# Fitting a minibinder to a DUF309 protein

A tryptophan sits on a helix of our target, a DUF309 domain-containing protein from Hyphomicrobiales. It belongs to a largely helical site that also offers amide side chains, lysines and arginines to an 89-residue minibinder.

The target sequence: MMALEAALERAFNEIEPALVARLDAVLAEGLPDQPYWPGMTPRPGAGPVFEISRRAASDVTPANWRESEAWAAGFVLMRRGYFWEAHEVLEPVWQGLPPNGPDRPFVQAAIQYANGRLKAAMGRDKAAARLFAIASAHLEDARSRGFRPGGDGP

The starting binder: SELEKIKKYRKEAEKLFKKGSPSAQPVIDLIQAAFEKLSKKERKEAIKELKKFIEEKKKELEGGSLSSDSRQLIEMFVIDMTEFLSEYE

Here is the predicted structure of the unmutated complex.
Amino acid sequence: MMALEAALERAFNEIEPALVARLDAVLAEGLPDQPYWPGMTPRPGAGPVFEISRRAASDVTPANWRESEAWAAGFVLMRRGYFWEAHEVLEPVWQGLPPNGPDRPFVQAAIQYANGRLKAAMGRDKAAARLFAIASAHLEDARSRGFRPGGDGP
Amino acid sequence: SELEKIKKYRKEAEKLFKKGSPSAQPVIDLIQAAFEKLSKKERKEAIKELKKFIEEKKKELEGGSLSSDSRQLIEMFVIDMTEFLSEYE
């Protein structure tokens, strides 16, 4: 868990601050008052989360994913407690990455971390713990494939 | 009804397993949320149906034709749902 959160915090800190600030402003205006908790709150169907997700599905590539608005939005959403919505924007980032590369399992770790945070927020601690273990396994997989902070950098 | 939602979400799970996804958790969450809204009588029926579905997925895992991604999603679905249902028995 600590290694997982440290790795995700490092990834967040590597995102361009101006991009984070822009997305934070957009999401602050467009998010509903409550995050989506399946079975407890109304399921959202529109808004900036879905617009960002849709654009990411066509725009994210292995070359640009770290600078993508969807990657940044995933972290902004998690910081604001919108964990289901974080999954929504992160899924197209995951889809845009090669299945056999190191980056896809790292994004998958972020997604499963967001899923674990959702279950924890809903008071479902056993499910949360299982999802955090799954996310940590994806992080280890990413590292075994050569994942490095800051990308491929020399 | 919530029972009908569970049948719908099982079909969505099947599509997700074939298409691929970073996680089965969104469809698991929908099934569990619908299940928790059921009466005690309805839960007994749903447990039987969900266990049957889980057994069907376990048999698919024993076959040799699943992609690595589909196998991973089905395995996690089976584990999570089995543990969830055990809390209501």

All structures and binding effects here are computed estimates that only experiments could confirm.

The binder meets the site with a loop and two helices. From the loop, Pro22 rests against the target's Trp94, Glu91 and Ile111, and its backbone hydrogen-bonds to Gln108. The binder's Ser23 hydrogen-bonds to target Gln112 and Asn115. Helix 2 runs past target His87, Pro38 and Lys119, while helix 4 faces Arg130 and Ile134. Each step makes substitutions in the template, the best design up to that point, and is judged against it.

## The loop beside the target's Trp94

If we make S21I/S23Q, would you expect a stronger or a weaker binder? Much weaker, by prediction. Ile21, like the serine before it, only grazes the target. Gln23 abandons target Gln112 and Asn115 for His87, Glu88 and Glu91, and the binder's Pro22 loses its backbone bond to Gln108. The longer side chain may not fit where serine sits.

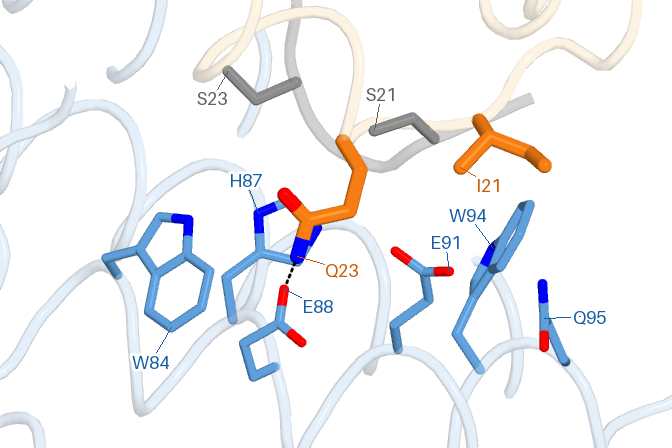
S21I/S23Q near target His87, Glu88, Glu91 and Trp94, with the old binder overlaid on the new pose; old side chains are gray, new ones orange and target residues blue. Each close-up shows one of several predicted models, with close polar atoms joined by dashes; the text counts only contacts that most of the models share.

Is predicted binding worse or better with P22K/I79L? Far worse. The template has Pro22 against target Trp94 and Ile79, on helix 4, against Arg130. The variant cannot be placed reliably, so we have no new contacts to read. Trading a rigid ring for a flexible, charged lysine seems the greater disturbance, but the two substitutions are not separated.

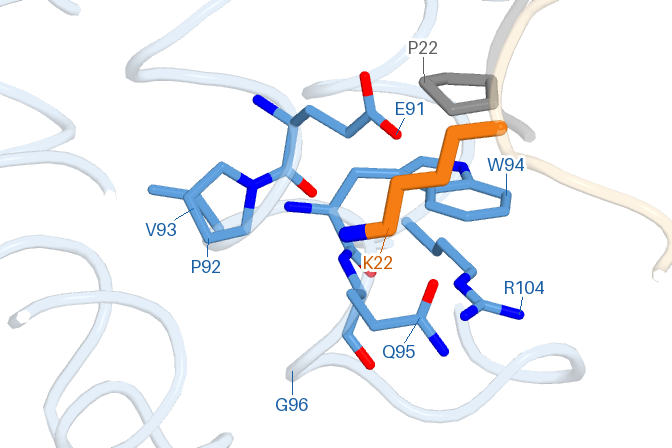
P22K, overlaid on the template's pose, near target Glu91, Trp94 and Gln95.

Does S21T/Q72N make a better binder in the model? No, a worse one. Thr21 brushes target Glu91 and Trp94 much as serine does. On helix 4, the shorter Asn72 gives up glutamine's faint contact with target Gln108 and His138. Such small differences do not clearly explain the decline.

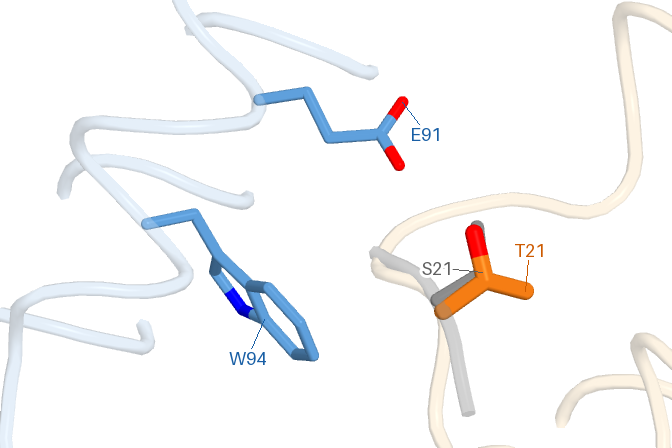
S21T beside target Glu91 and Trp94.

In which direction does S23T/Q25L shift predicted affinity? Downward. Thr23 keeps a hydroxyl, yet here it loses serine's hydrogen bonds to target Gln112 and Asn115. On helix 2, Leu25 stays against Asn115 but exchanges glutamine's contact with target Leu131 for Lys119. The binder's Met76 also leaves Ile134. The missing bonds plausibly matter, though either substitution could be responsible.

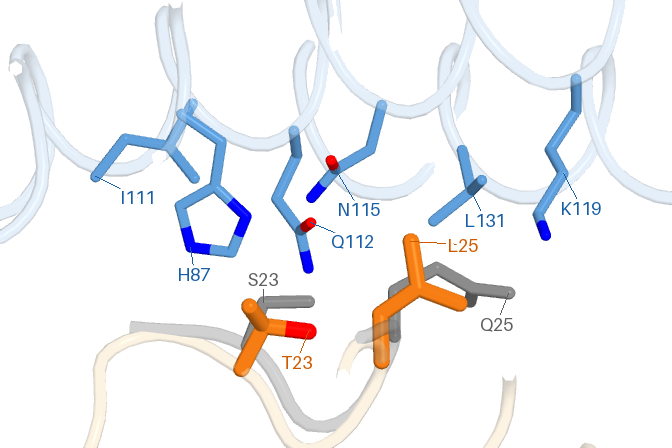
S23T/Q25L among target Gln112, Asn115, Lys119 and Leu131.

What is the computed binding outcome of P22V/D80N? A reduction. Val22 keeps proline's contacts and touches target His87 too, but the neighbouring Ser23 loses its bond to Asn115. On helix 4, neutral Asn80 offers target Arg130 a hydrogen bond where aspartate offers a salt bridge. Both a looser loop and a lost charge pair could contribute.

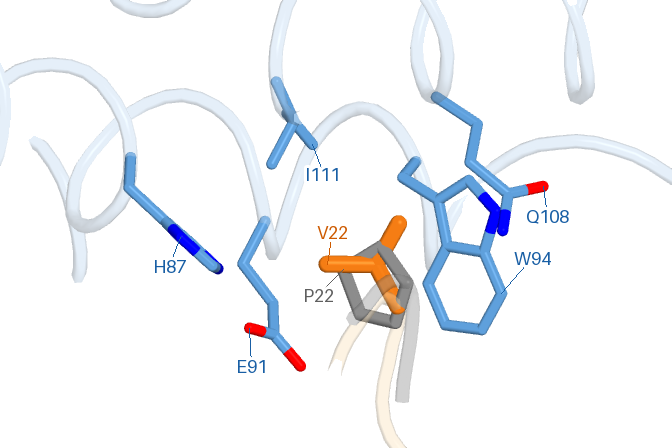
P22V near target His87, Glu91, Trp94, Gln108 and Ile111.

## Helices 2 and 4 and their neighbours

How does K37S/Q72T affect the modelled favourability of binding? It goes down. In the template, Lys37 on helix 2 skims target Gly39, and Gln72 skims Gln108 and His138. Neither shorter replacement holds a lasting contact. Reach may count at these edges, although such light contacts are thin evidence.

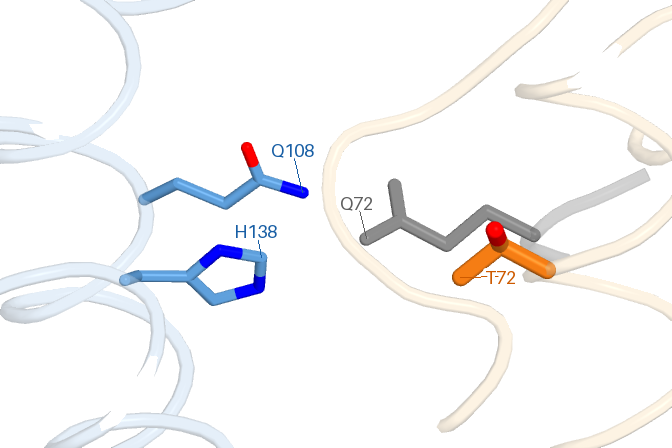
Q72T with target Gln108 and His138.

Would you expect L30A/I79E to bind more strongly or more weakly? More strongly, the model says. Ala30 on helix 2 drops leucine's slight contact with target Tyr36 and Arg43. Glu79 touches target Arg130 only lightly, where isoleucine lies against it. An acid near arginine makes electrostatic sense, but no salt bridge from Glu79 appears yet, and the contacts leave the gain unexplained. Both substitutions enter the template.

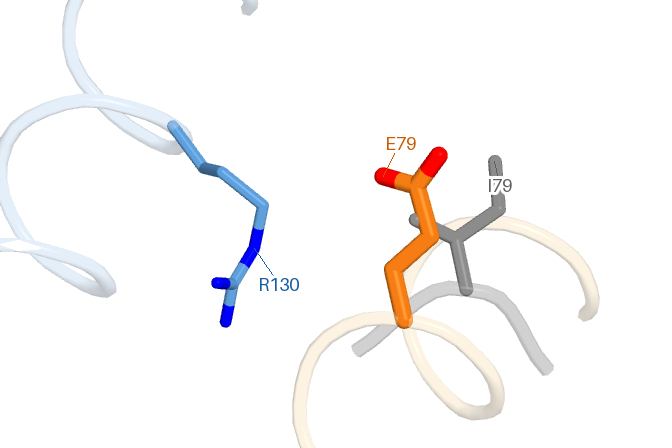
I79E beside target Arg130.

Is binding expected to be worse or better with A33V/E36P? Worse. Val33 meets target Gly39 and Met40 in place of alanine's partner, Pro38, and Pro36 forfeits glutamate's salt bridge to target Arg124. The binder shifts, and its loop loses the bonds to Gln108, Gln112 and Asn115 that it had, forming others. Proline tends to disrupt helices, so a distorted helix 2 may be unseating the loop.

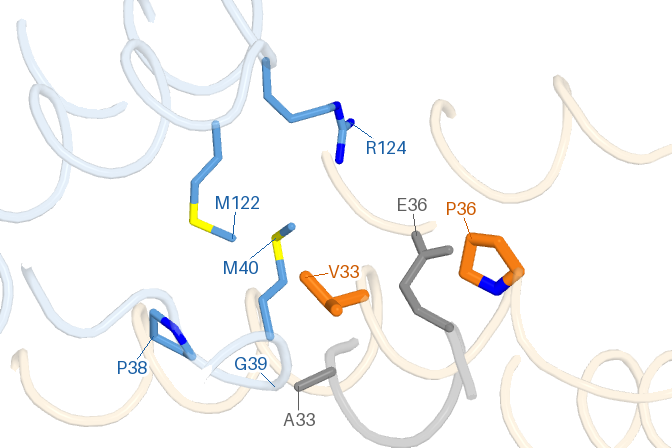
A33V/E36P near target Pro38, Gly39, Met40 and Arg124.

Does S23L/Q32E improve the predicted binder? No, it makes a far worse one. On helix 2, Glu32 turns glutamine's hydrogen bond with target Lys119 into salt bridges with Lys119 and Arg124. Leu23, however, has no hydroxyl for Gln112 and Asn115 and moves to target His87 and Glu91, while the binder's Pro22 loses its bond to Gln108. New charge pairs apparently cannot make up for a displaced loop.

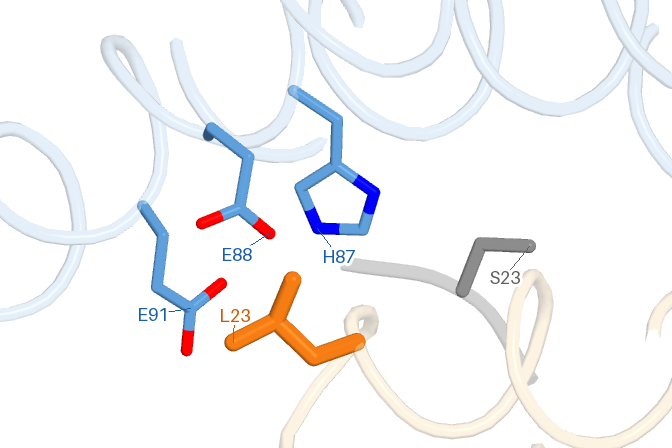
S23L near target His87, Glu88 and Glu91, with the old binder overlaid on the new pose.

Which way does Q72E/M76N move predicted affinity? Upward. Where glutamine only grazes the target, Glu72 settles against Ile134 and His138 and hydrogen-bonds to the histidine, a suitable partner for a carboxylate. Asn76 keeps methionine's contact with Ile134, and the binder's Glu79 now forms a salt bridge with target Arg130. Helix 4 seems better seated, though we cannot divide the credit. Both substitutions join the template.

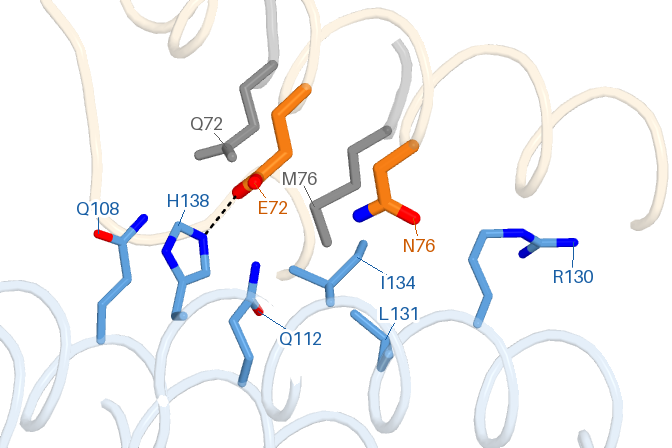
Q72E/M76N near target Arg130, Leu131, Ile134 and His138.

## The loop and the helix faces together

What binding outcome is predicted for P22L/E79W? A large reduction. Leu22 keeps proline's neighbours, including target Trp94, but of the backbone bonds this template makes to Gln108 and Gln112, only the first survives. Trp79 lies against target Lys126 and Arg130 without glutamate's salt bridge. Added bulk appears a poor exchange for these polar links.

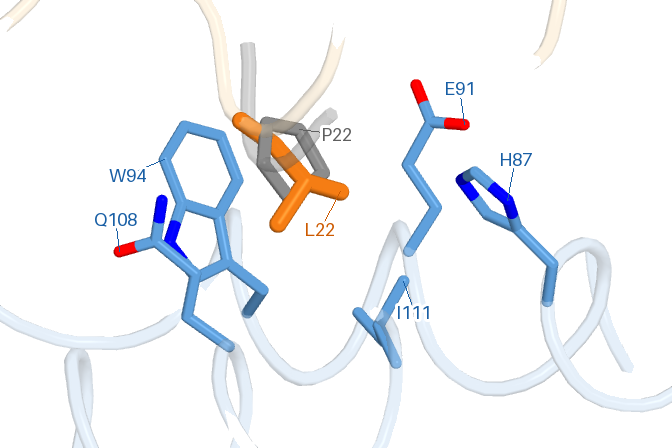
P22L among target Glu91, Trp94, Gln108 and Ile111.

What does S23I/E79Y do to the computed favourability of binding? It lowers it. Ile23 leaves target Gln112 and Asn115 for His87, and the backbone of the binder's Pro22 switches from Gln108 and Gln112 to Asn115. Tyr79 only brushes target Arg130, with no charge to pair with it. Either loss could account for the result.

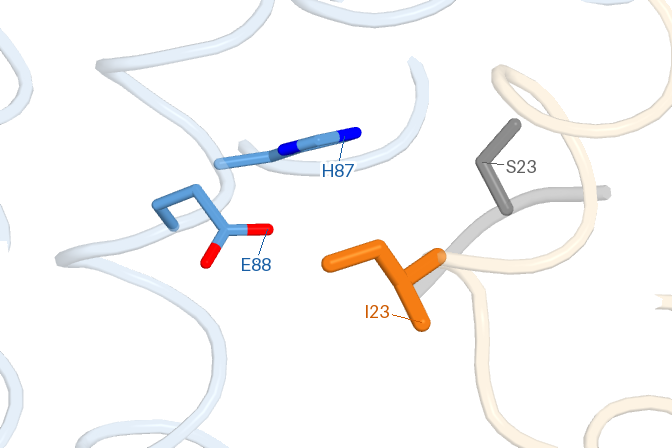
S23I near target His87 and Glu88, with the old binder overlaid on the new pose.

With S23D/E83K, would you call the modelled binder stronger or weaker? Much weaker. The binder adopts a different pose, with Asp23 against target Pro99 and its bonds to Gln112 and Asn115 gone. On helix 4, Glu83 normally touches target Lys126 and pairs with Arg130, whereas Lys83 finds no stable partner. Like charges probably repel here, and the altered loop may add to the cost.

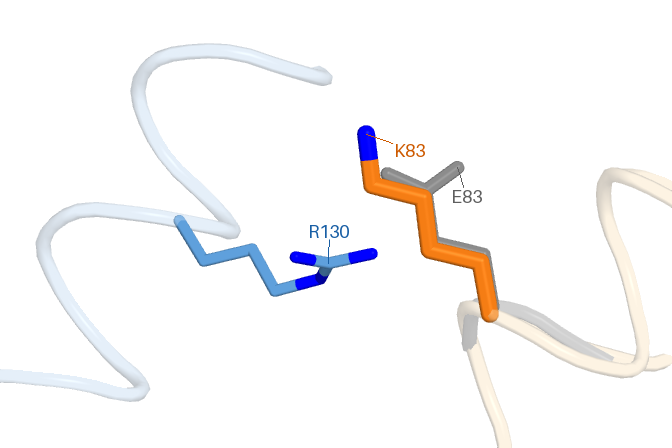
E83K and target Arg130, with the old binder overlaid on the new pose.

Is predicted binding worse or better with S23T/F84V? Neither; it is about the same. This time Thr23 keeps the hydrogen bonds to target Gln112 and Asn115 and adds contact with His87 and Ile111. Val84 on helix 4 loses most of phenylalanine's contact with target Arg124, while the binder's Asp80 regains a salt bridge to Arg130. Set beside S23T/Q25L, this suggests that threonine can serve when the bonds survive. The template stays unchanged.

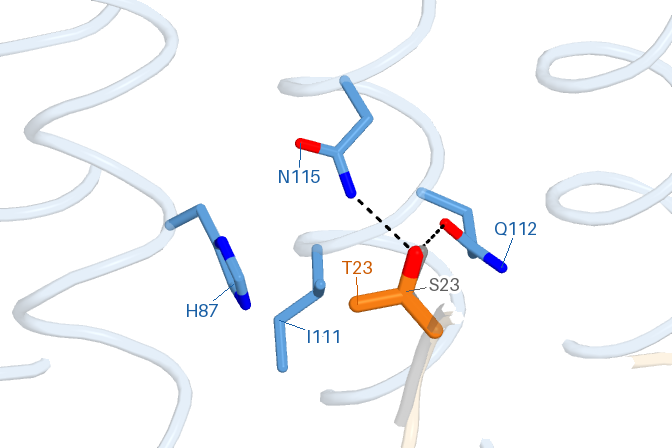
S23T among target His87, Ile111, Gln112 and Asn115.

Does S23N/E72Y give a better binder by prediction? No, a far worse one. Asn23 keeps serine's bond to target Asn115 but exchanges Gln112 for His87. Tyr72 still touches target His138, yet loses glutamate's hydrogen bond to it and the contact with Ile134. Being polar may not be enough at either position, since the geometry must also match.

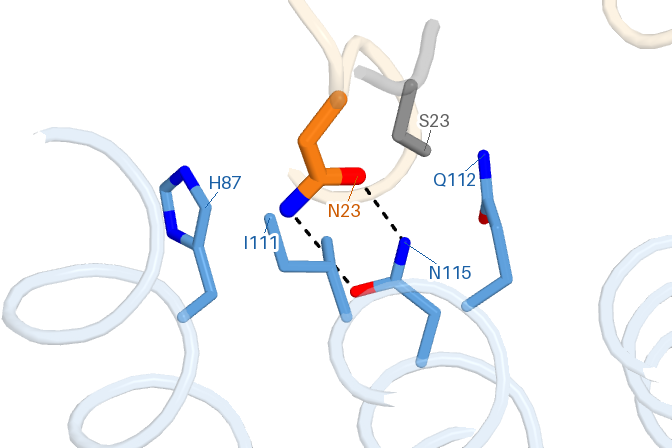
S23N among target His87, Ile111, Gln112 and Asn115.

Where does P22V/A33L send predicted affinity? Downward. Val22 retains proline's neighbours but loses the backbone bond to target Gln112. Leu33 trades alanine's contact with target Pro38 for Trp37, Gly39, Met40 and Met122. The broader contact brings no net gain, perhaps because a larger side chain nudges helix 2 from its seat.

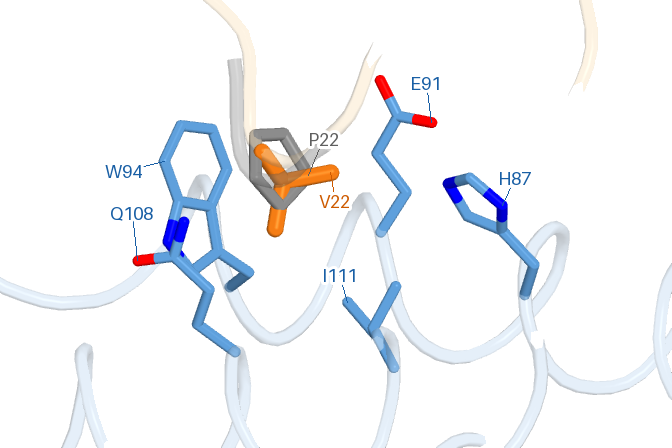
P22V near target Glu91, Trp94, Gln108 and Ile111.

What is the modelled outcome of P22E/P26L? A large reduction in binding. The template's prolines rest against target Trp94 and His87, while the variant has no dependable placement and so no contacts to interpret. Removing both rings may loosen the passage from the loop into helix 2, and Glu22 could be repelled by target Glu91, but these are conjectures.

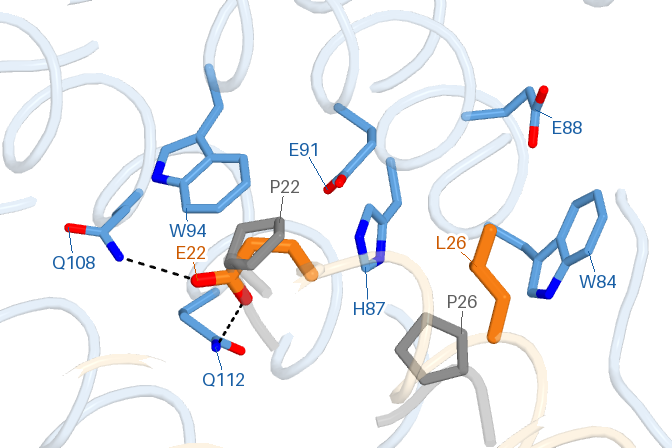
P22E/P26L near target His87, Glu88, Glu91 and Trp94.

## The interface as a whole

The best design carries L30A/Q72E/M76N/I79E. Its predicted binding is far better than that of the starting binder, and its interface is modelled with confidence.

Its sequence: SELEKIKKYRKEAEKLFKKGSPSAQPVIDAIQAAFEKLSKKERKEAIKELKKFIEEKKKELEGGSLSSDSRELIENFVEDMTEFLSEYE

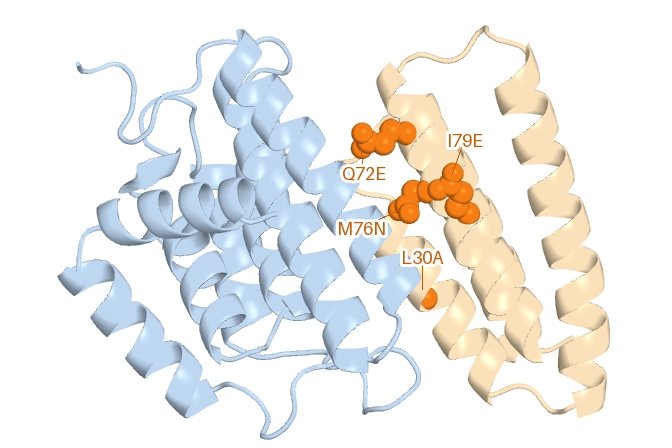
The final complex, with the target pale blue, the binder pale orange and the side chains that differ from the start as orange spheres.

What, then, does this target want? Because the substitutions come in pairs, preferences at single positions remain inferences. In the loop, the predictions favor Pro22 against target Trp94 and Ile111, with its backbone bonded to Gln108 and Gln112. Beside it they favor a small hydroxyl side chain at position 23 that reaches target Gln112 and Asn115: serine, or sometimes threonine.

Along helix 2, the favored design keeps Pro26 against target His87, Gln25, Asp29 and Gln32 around target Lys119, and a small Ala33 against target Pro38. On helix 4, the predictions favor acids: Glu72 for target His138, and Glu79 and Glu83 for target Arg130, with Asn76 sitting against target Ile134.

They disfavor replacing Pro22, putting anything larger than threonine at position 23, adding bulk at 33, and placing proline at 36. They also weigh against aromatic rings at 72 or 79 and a positive charge facing the target's Arg130.